# A nanobody against an NAD-dependent epimerase/dehydratase domain

The target was an NAD-dependent epimerase/dehydratase domain-containing protein.

Target sequence: MRILVTGGAGFIGGHLAESFLKDGHDVTVLDNFEPFYAEGIKRHTLDVHREVAEGRAVDYQFVEGDVRDPETVREPVADADVVVHQAAQAGVR

Starting nanobody, numbered sequentially rather than by an antibody scheme: QVQLQESGGGLVQAGGSLRLSCAASGSISDADVMGWYRQAPGKQREFVAISFSKKNPLAGSVKGRFTISRDNAKNTVYLQMNSLEPEDTAVYYCNVNVGLEQYWGQGTQVTVSA

This is the structural model for those sequences.
């Protein structure tokens, strides 16, 4: 199935996306690379995702954008079988 | 609007078992995501298990010890935790995703003594 992971380059979302790829699912990651100083770490996470997807022969897509922007999310949400929403900042809520 | 009610946490000795429950109010479908995360003191919240469309992904650290299950008729997700270790001590949070709408429980404390 196709799983959309919002915040999928972040700490929690990145591990979830990697796990879904290893389990043979197609994955779309949506992330906006904020905060700016985390961009290098996030790009490395996306590289790990691409390597795992290639090894599992599944489809991996990355969409750069803000989950709050309806134009950014419309197509990825419509194409997904499941949305795992992790774009919110980490916290106790 | 979805409201979550967690139960089942507590204090247990190492090797013991606990079962967490999280009941959701509102309209939840089989394809919506229900699951569990945990946060130990001084650490970041981490993924434990989720359930959607009859799939039950688990974190590697709990695979073989924890089982997630779901009763769609009751909108309830369960986490069966066996062979508990002190490292499992954390606040466990129920999470539900309905599309881009995200809901969190208040958390339930699980404490595993040596």
């Amino acid at each position: 199935m196709r799983i959309l992971v919002t915040g999928g380059a972040g700490f929690i979302g990145g591990h979830l996306a990697e796990s879904f790829l290893k389990d043979g699912h197609d994955v779309t990651v949506l992330d906006n690379f904020e905060p700016f100083y985390a961009e290098g770490i996030k790009r490395h996470t996306l590289d790990v995702h691409r390597e795992v997807a290639e090894g599992r022969a599944v489809d991996y897509q990355f969409v750069e954008g803000d989950v709050r922007d309806p134009e950014t999310v419309r197509e990825p949400v419509a194409d997904a079988d499941v949305v795992v929403h992790q774009a919110a900042q980490a916290g106790v809520r | 609007q979805v409201q979550l009610q967690e139960s089942g946490g507590g204090l247990v000795q190492a090797g013991g078992s606990l079962r967490l429950s999280c009941a959701a109010s509102g309209s939840i479908s089989d394809a919506d995501v229900m699951g569990w995360y945990r946060q130990a003191p001084g650490k970041q919240r981490e993924f434990v298990a989720i359930s959607f469309s009859k799939k039950n992904p688990l974190a590697g650290s709990v695979k073989g010890r924890f089982t997630i299950s779901r009763d769609n008729a009751k909108n309830t997700v369960y986490l069966q935790m066996n062979s508990l270790e002190p490292e499992d001590t954390a606040v466990y949070y129920c999470n539900v995703n309905v599309g881009l709408e995200q809901y969190w429980g208040q958390g339930t404390q699980v404490t595993v003594s040596a």

However plausible, the structures and binding effects described here were computed, not measured.

## CDR3 and CDR2 at the target surface

Gly99Thr was predicted to make the binder more potent than the starting design. In CDR3, Gly99 had only grazed target Val83 and His85, and threonine added a light touch on Val77. So small a change in contacts did little to explain the gain. This mutant became the running best.

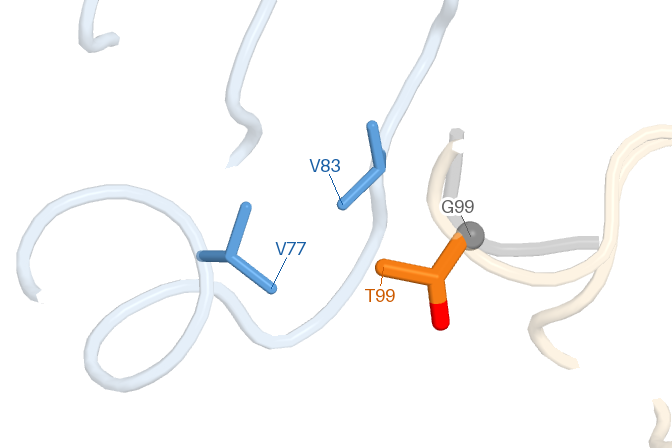
Gly99Thr beside target Val77 and Val83, with the old side chain gray, the new one orange and target residues blue. Each close-up shows one of several predicted models, with close polar atoms joined by dashes; the text follows the consensus of the predictions, so the two can differ.

Lys54Asp + Lys55Tyr + Pro57Ser + Asn95His tightened the modelled hold on the target. In CDR2, Lys55 had rested against target His25, whereas tyrosine also reached Phe20 and Asp23 and hydrogen-bonded to the latter. An aromatic ring with a hydroxyl suits such a mixed apolar and acidic patch. Position 54 had no lasting contact either way, Ser57 gave up proline's light contacts, and His95 brushed target His85 and Gln86. Binder Asn97 and Gln102 also gained hydrogen bonds to the backbone of target Val83 and Ala87, respectively. No substitution could be credited alone, and all four were carried forward.

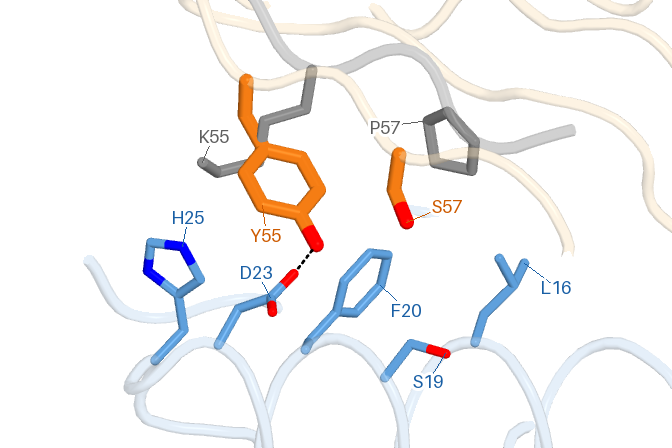
Lys55Tyr + Pro57Ser with target Leu16, Ser19, Phe20, Asp23 and His25.

## Around the target's Val83 to His85 strand

For Thr99Asn + Leu100Met, the predicted binding outlook was strongly negative. Leu100 in CDR3 had lain against target Val73, Val77 and His85, with a backbone hydrogen bond to His85. Methionine lost all of these and settled against Val83, which Asn99 only skimmed. Binder Val33 and Phe52 also left target Val84. Branched leucine may have fitted the valine patch better than flexible methionine, although Asn99 could have shared the blame. The running best stood.

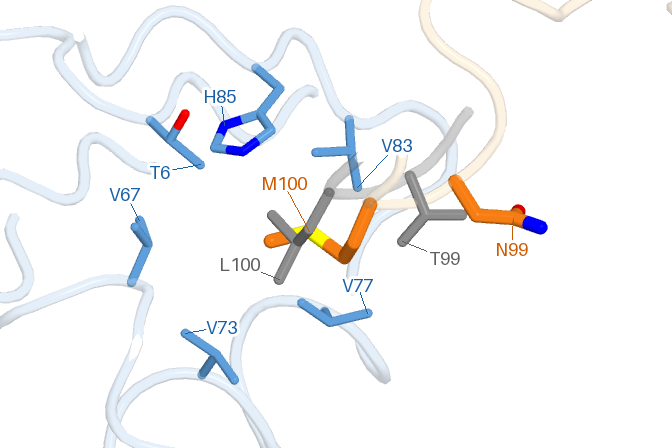
Thr99Asn + Leu100Met with target Val67, Val73, Val77, Val83 and His85.

The computed effect of Ser53Asn + Leu100Lys on binding was severely detrimental. No reliable bound arrangement emerged, so the new contacts were unknown. Ser53 in CDR2 had been marginal, just reaching target Met1 and Val82. Placing charged lysine among the valines that had housed Leu100 seemed the likelier problem, and the pair was dropped.

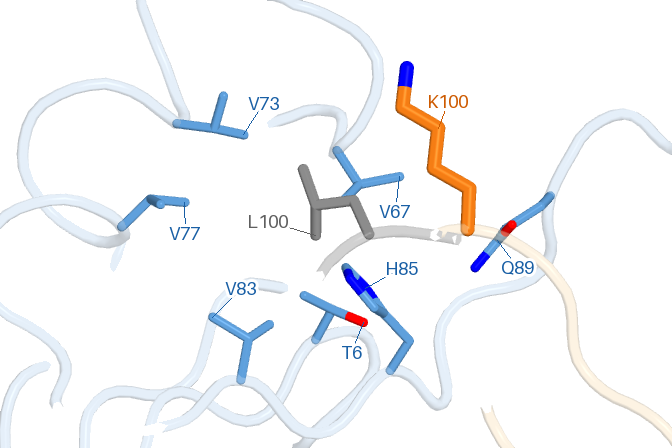
Leu100Lys with target Val67, Val73, Val77, Val83 and His85.

Asn97Met had a strongly negative effect on predicted binding. The CDR3 asparagine had hydrogen-bonded to the backbone of target Val83 and His85. Methionine lay against Val84 and His85 but made neither bond, and binder Val33 lost Val84. An exposed strand edge offers backbone groups that need polar partners, and apolar contact apparently could not compensate for leaving them unpaired. Asn97 stayed.

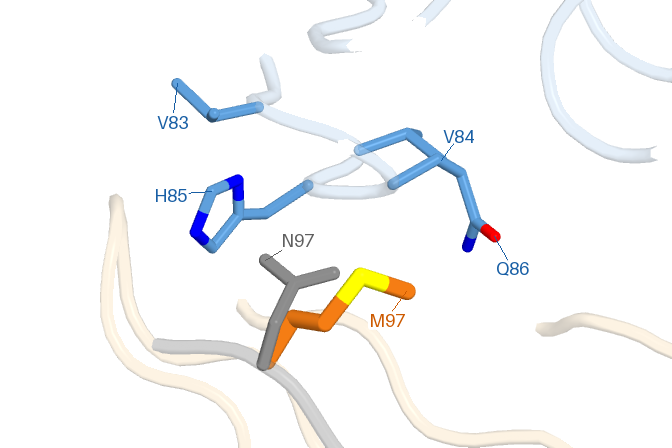
Asn97Met with target Val83, Val84, His85 and Gln86.

Val33Ile + Ile50Val + Ser57Gly + Thr99Ile was expected to leave the binder far less potent than the running best. The complex could not be modelled with confidence. Previously, Val33 in CDR1 had met target Val84 and Ile50 in CDR2 had met Leu16, while positions 57 and 99 had offered little or no contact. Crowding at 33 or a gap at 50 was conceivable, but the causes could not be separated. None was kept.

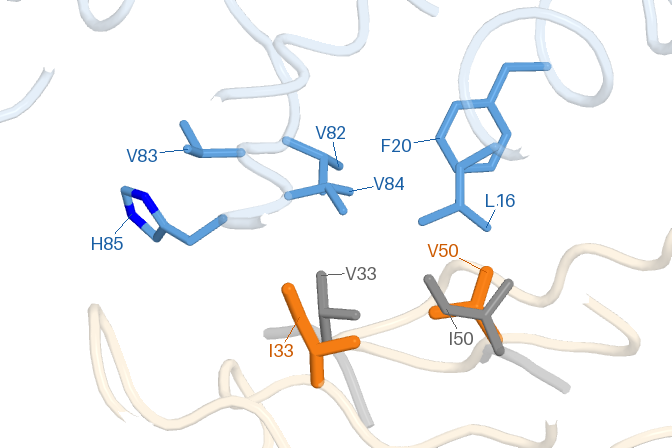
Val33Ile + Ile50Val with target Leu16, Phe20 and Val82 to His85.

Tyr55Gln + Asn97Asp loosened the predicted hold. Gln55 retained target His25 but lost Phe20 and Asp23. Asp97 kept the hydrogen bond to the His85 backbone and lost that to Val83, plausibly because a carboxylate can accept hydrogen bonds but, unlike an amide, cannot donate them. Binder Gln102 gained a bond to the His85 backbone, while Val33, Ile50 and Phe52 each lost an apolar contact. The running best was unchanged.

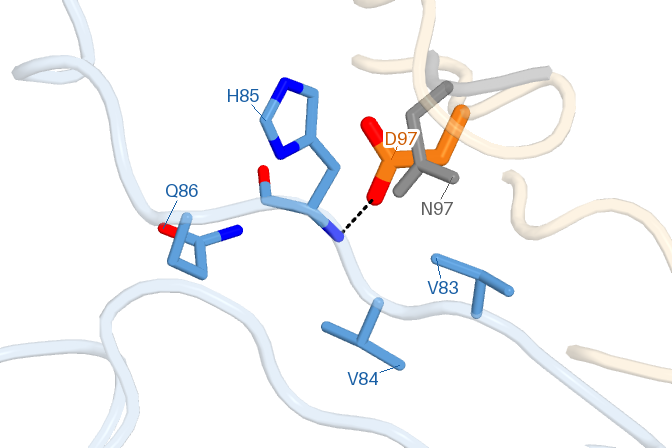
Asn97Asp with target Val83, Val84, His85 and Gln86.

## The Phe20 patch and the CDR3 valine patch

With Phe52Leu + Gln102Glu, the modelled outlook for binding was very poor. Phe52 in CDR2 had spanned target Met1, Ile3, Phe20, Val82 and Val84, of which leucine kept only Phe20 and Val82. In CDR3, Glu102 stayed against target His85 but lost the hydrogen bond to the Ala87 backbone, perhaps for want of an amide donor. Binder Tyr37 left target Ile12, while Trp104 picked up Arg93. Either substitution might have been responsible, and the mutant was set aside.

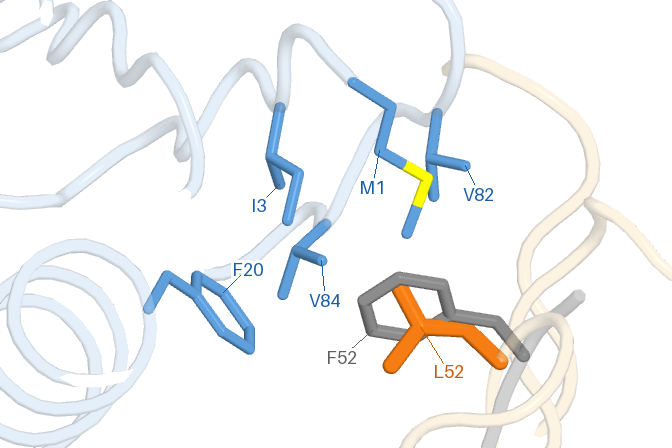
Phe52Leu with target Met1, Ile3, Phe20, Val82 and Val84.

The effect of Ser53Asp + Tyr55Phe on computed binding was unfavorable. Lacking the hydroxyl, Phe55 could not hydrogen-bond to target Asp23 and kept only Phe20. Asp53 just grazed target Met1, which binder Phe52 no longer contacted. The added negative charge may also have been unwelcome near target Asp81. New contacts from binder Phe47 to Ile12 and Gln102 to His85 did not offset the losses, and neither substitution was retained.

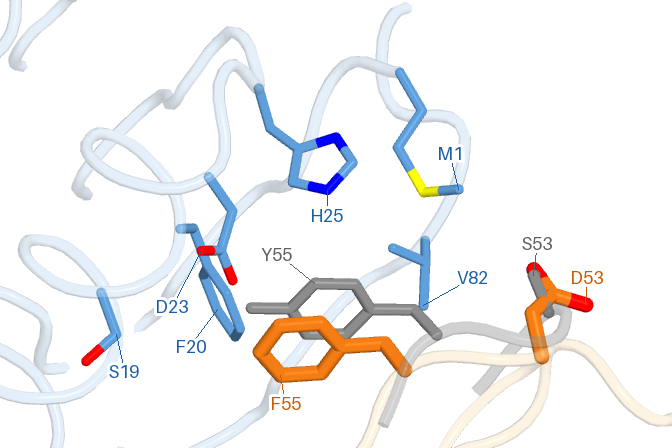
Ser53Asp + Tyr55Phe with target Met1, Phe20, Asp23, His25 and Val82.

Thr99Leu + Leu100Tyr was sharply negative for predicted binding and yielded no trustworthy complex. Both CDR3 side chains grew, and tyrosine may have been too bulky for leucine's place against target Val73, Val77 and His85. Every replacement of Leu100 had now fared badly, though always alongside another substitution. The running best remained.

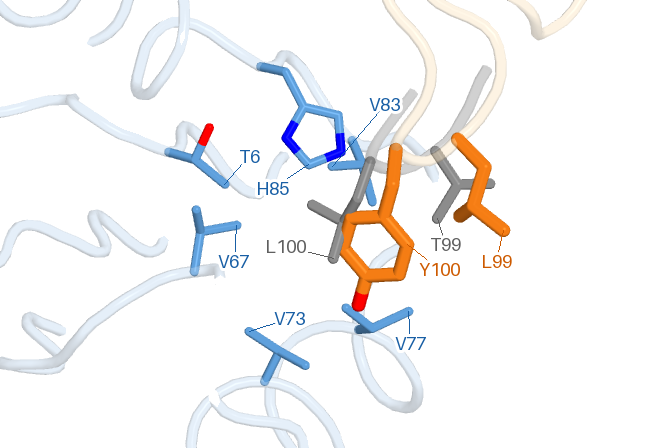
Thr99Leu + Leu100Tyr with target Val73, Val77, Val83 and His85.

Phe52Leu + Ser53Lys was predicted to render the binder more potent. This time Leu52 held target Ile3, Phe20, Val82 and Val84, giving up only Met1, which binder Tyr55 picked up. Lys53 replaced serine's faint contacts with a hydrogen bond to the backbone of target Asp81, where positive charge may also have helped. Framework Gln44 and Arg45 gained contacts with target Phe11 and Ile12, respectively. Leucine was thus acceptable at 52, which cast suspicion on Gln102Glu in the earlier pairing. This mutant became the running best.

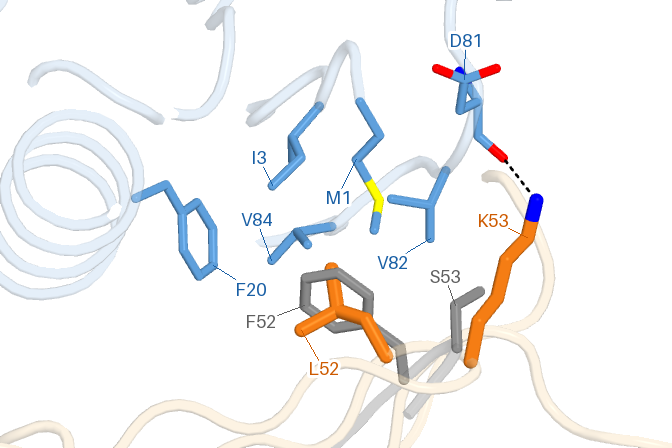
Phe52Leu + Ser53Lys with target Met1, Ile3, Phe20, Asp81, Val82 and Val84.

Tyr55Arg left the modelled hold about as it was. Arginine kept target Met1 and His25 but lost Phe20 and Asp23, and binder Leu52 slipped off Val82 and Val84. Meanwhile, binder Ser57 took over the hydrogen bonding to Asp23, possibly compensating. The tyrosine's own bond was therefore dispensable in this setting, but with nothing gained, Tyr55 stayed.

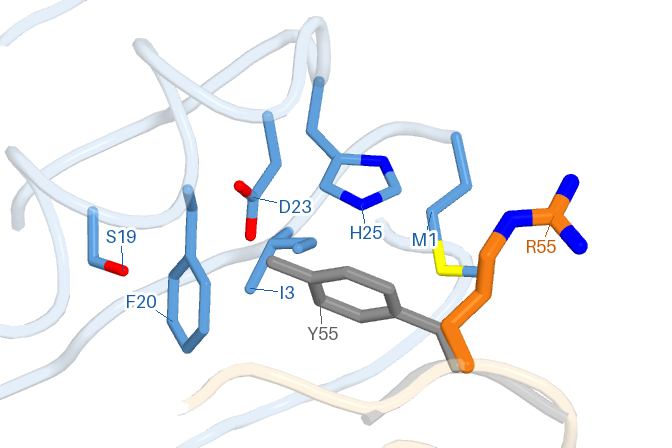
Tyr55Arg with target Met1, Phe20, Asp23 and His25.

## The three loops along the target strand

For the reversion Thr99Gly, the computed binding outlook was neutral. Glycine lost the light touch on target Val77 and still skimmed Val83 and His85. Threonine's early advantage evidently did not carry over to this background, consistent with a peripheral role. Thr99 was nevertheless retained.

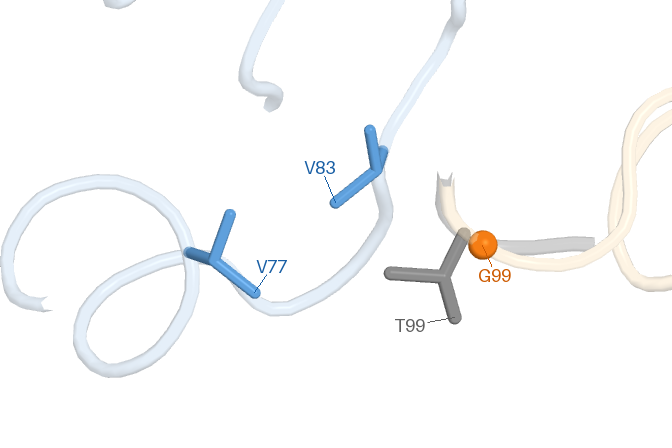
Thr99Gly with target Val77 and Val83.

The predicted effect of Val33Phe on binding was highly detrimental, and no dependable bound structure was obtained. Valine had sat directly against target Val84. As a lone substitution, this pointed to a size limit at this CDR1 position, where an aromatic ring probably did not fit. It was discarded.

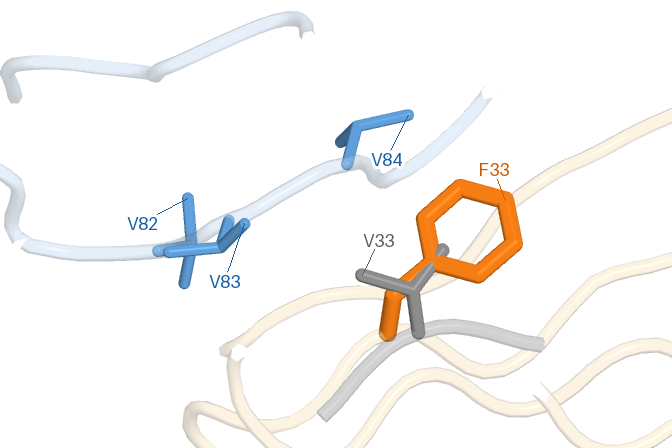
Val33Phe with target Val82, Val83 and Val84.

Leu52Tyr + Tyr55Arg had a negative effect on modelled binding. Tyr52 kept target Phe20 and Val82 but lost Ile3 and Val84, while Arg55 again held only Met1 and His25. Binder Lys53 traded its Asp81 bond for contact with Val82, Ile50 left Val84, and Leu100 gained Val77. Since Tyr55Arg alone had been neutral, Tyr52 was the likely cause. Phenylalanine had fitted here, suggesting that the hydroxyl was ill suited to this apolar patch. The running best was kept.

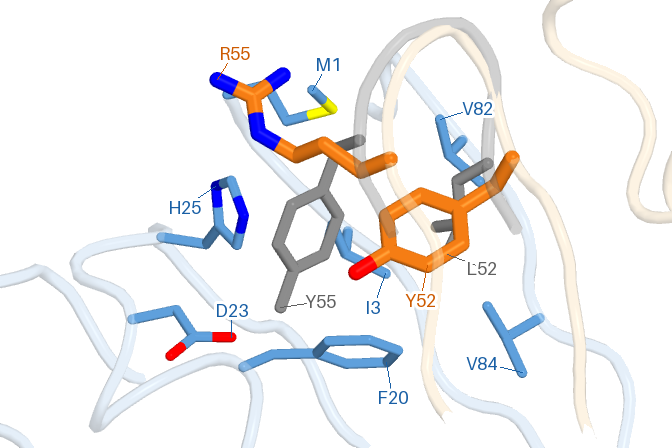
Leu52Tyr + Tyr55Arg with target Met1, Ile3, Phe20, Asp23, His25, Val82 and Val84.

Val33Ala + Met34Val was expected to make the binder more potent than the running best. Ala33 only brushed target Val83 and Val84, and position 34 had no stable target contact before or after. However, neighboring binder Asp32 now lay against target Val82 and Val83 and hydrogen-bonded to the Val83 backbone. Smaller side chains may have let CDR1 approach the strand more closely, although their separate roles were untested. Both were carried forward.

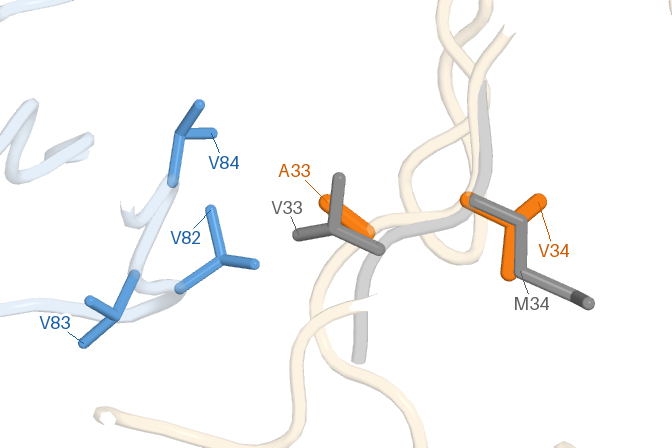
Val33Ala + Met34Val with target Val82, Val83 and Val84.

## The whole interface

That last mutant was the best overall, with a confidently modelled interface and far better predicted binding than the start. It carried Val33Ala + Met34Val + Phe52Leu + Ser53Lys + Lys54Asp + Lys55Tyr + Pro57Ser + Asn95His + Gly99Thr.

Final sequence: QVQLQESGGGLVQAGGSLRLSCAASGSISDADAVGWYRQAPGKQREFVAISLKDYNSLAGSVKGRFTISRDNAKNTVYLQMNSLEPEDTAVYYCHVNVTLEQYWGQGTQVTVSA

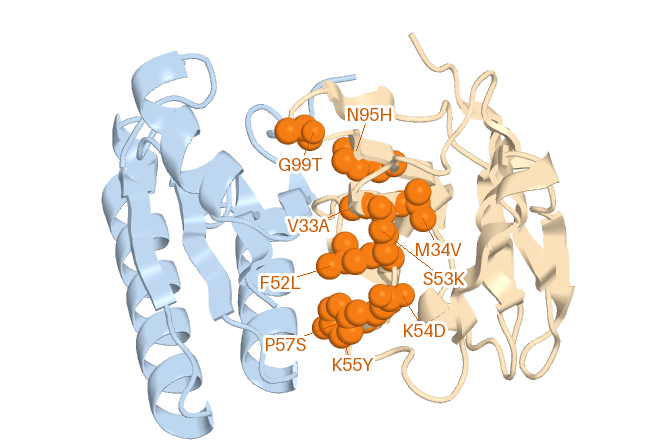
The whole final complex, with the target pale blue, the binder pale orange and side chains that differ from the start as orange spheres.

The predictions favored polar partners for the target backbone from Val83 to Ala87, supplied by binder Asp32, Asn97, Gln102 and the main chain of Leu100. Around these, they favored well-fitted apolar side chains: Leu100 against target Val67, Val73 and His85, Ile50 against Leu16, Phe20 and Val84, and leucine or phenylalanine at 52 against Met1, Ile3, Val82 and Val84. Binder position 33 did best small, 55 accepted tyrosine or arginine near target His25, and Lys53 was favored together with Leu52. Framework Tyr37, Gln44, Arg45 and Phe47 covered target Phe11, Ile12 and Leu16 but were never varied, and Arg45 ended close to the like charge of target Arg93.

The predictions argued most directly against a bulky ring at binder position 33 and against losing the amide at 97. From combined substitutions, and so less certainly, they also disfavored replacing Leu100, putting tyrosine at 52, and placing acidic side chains at 53, 97 or 102.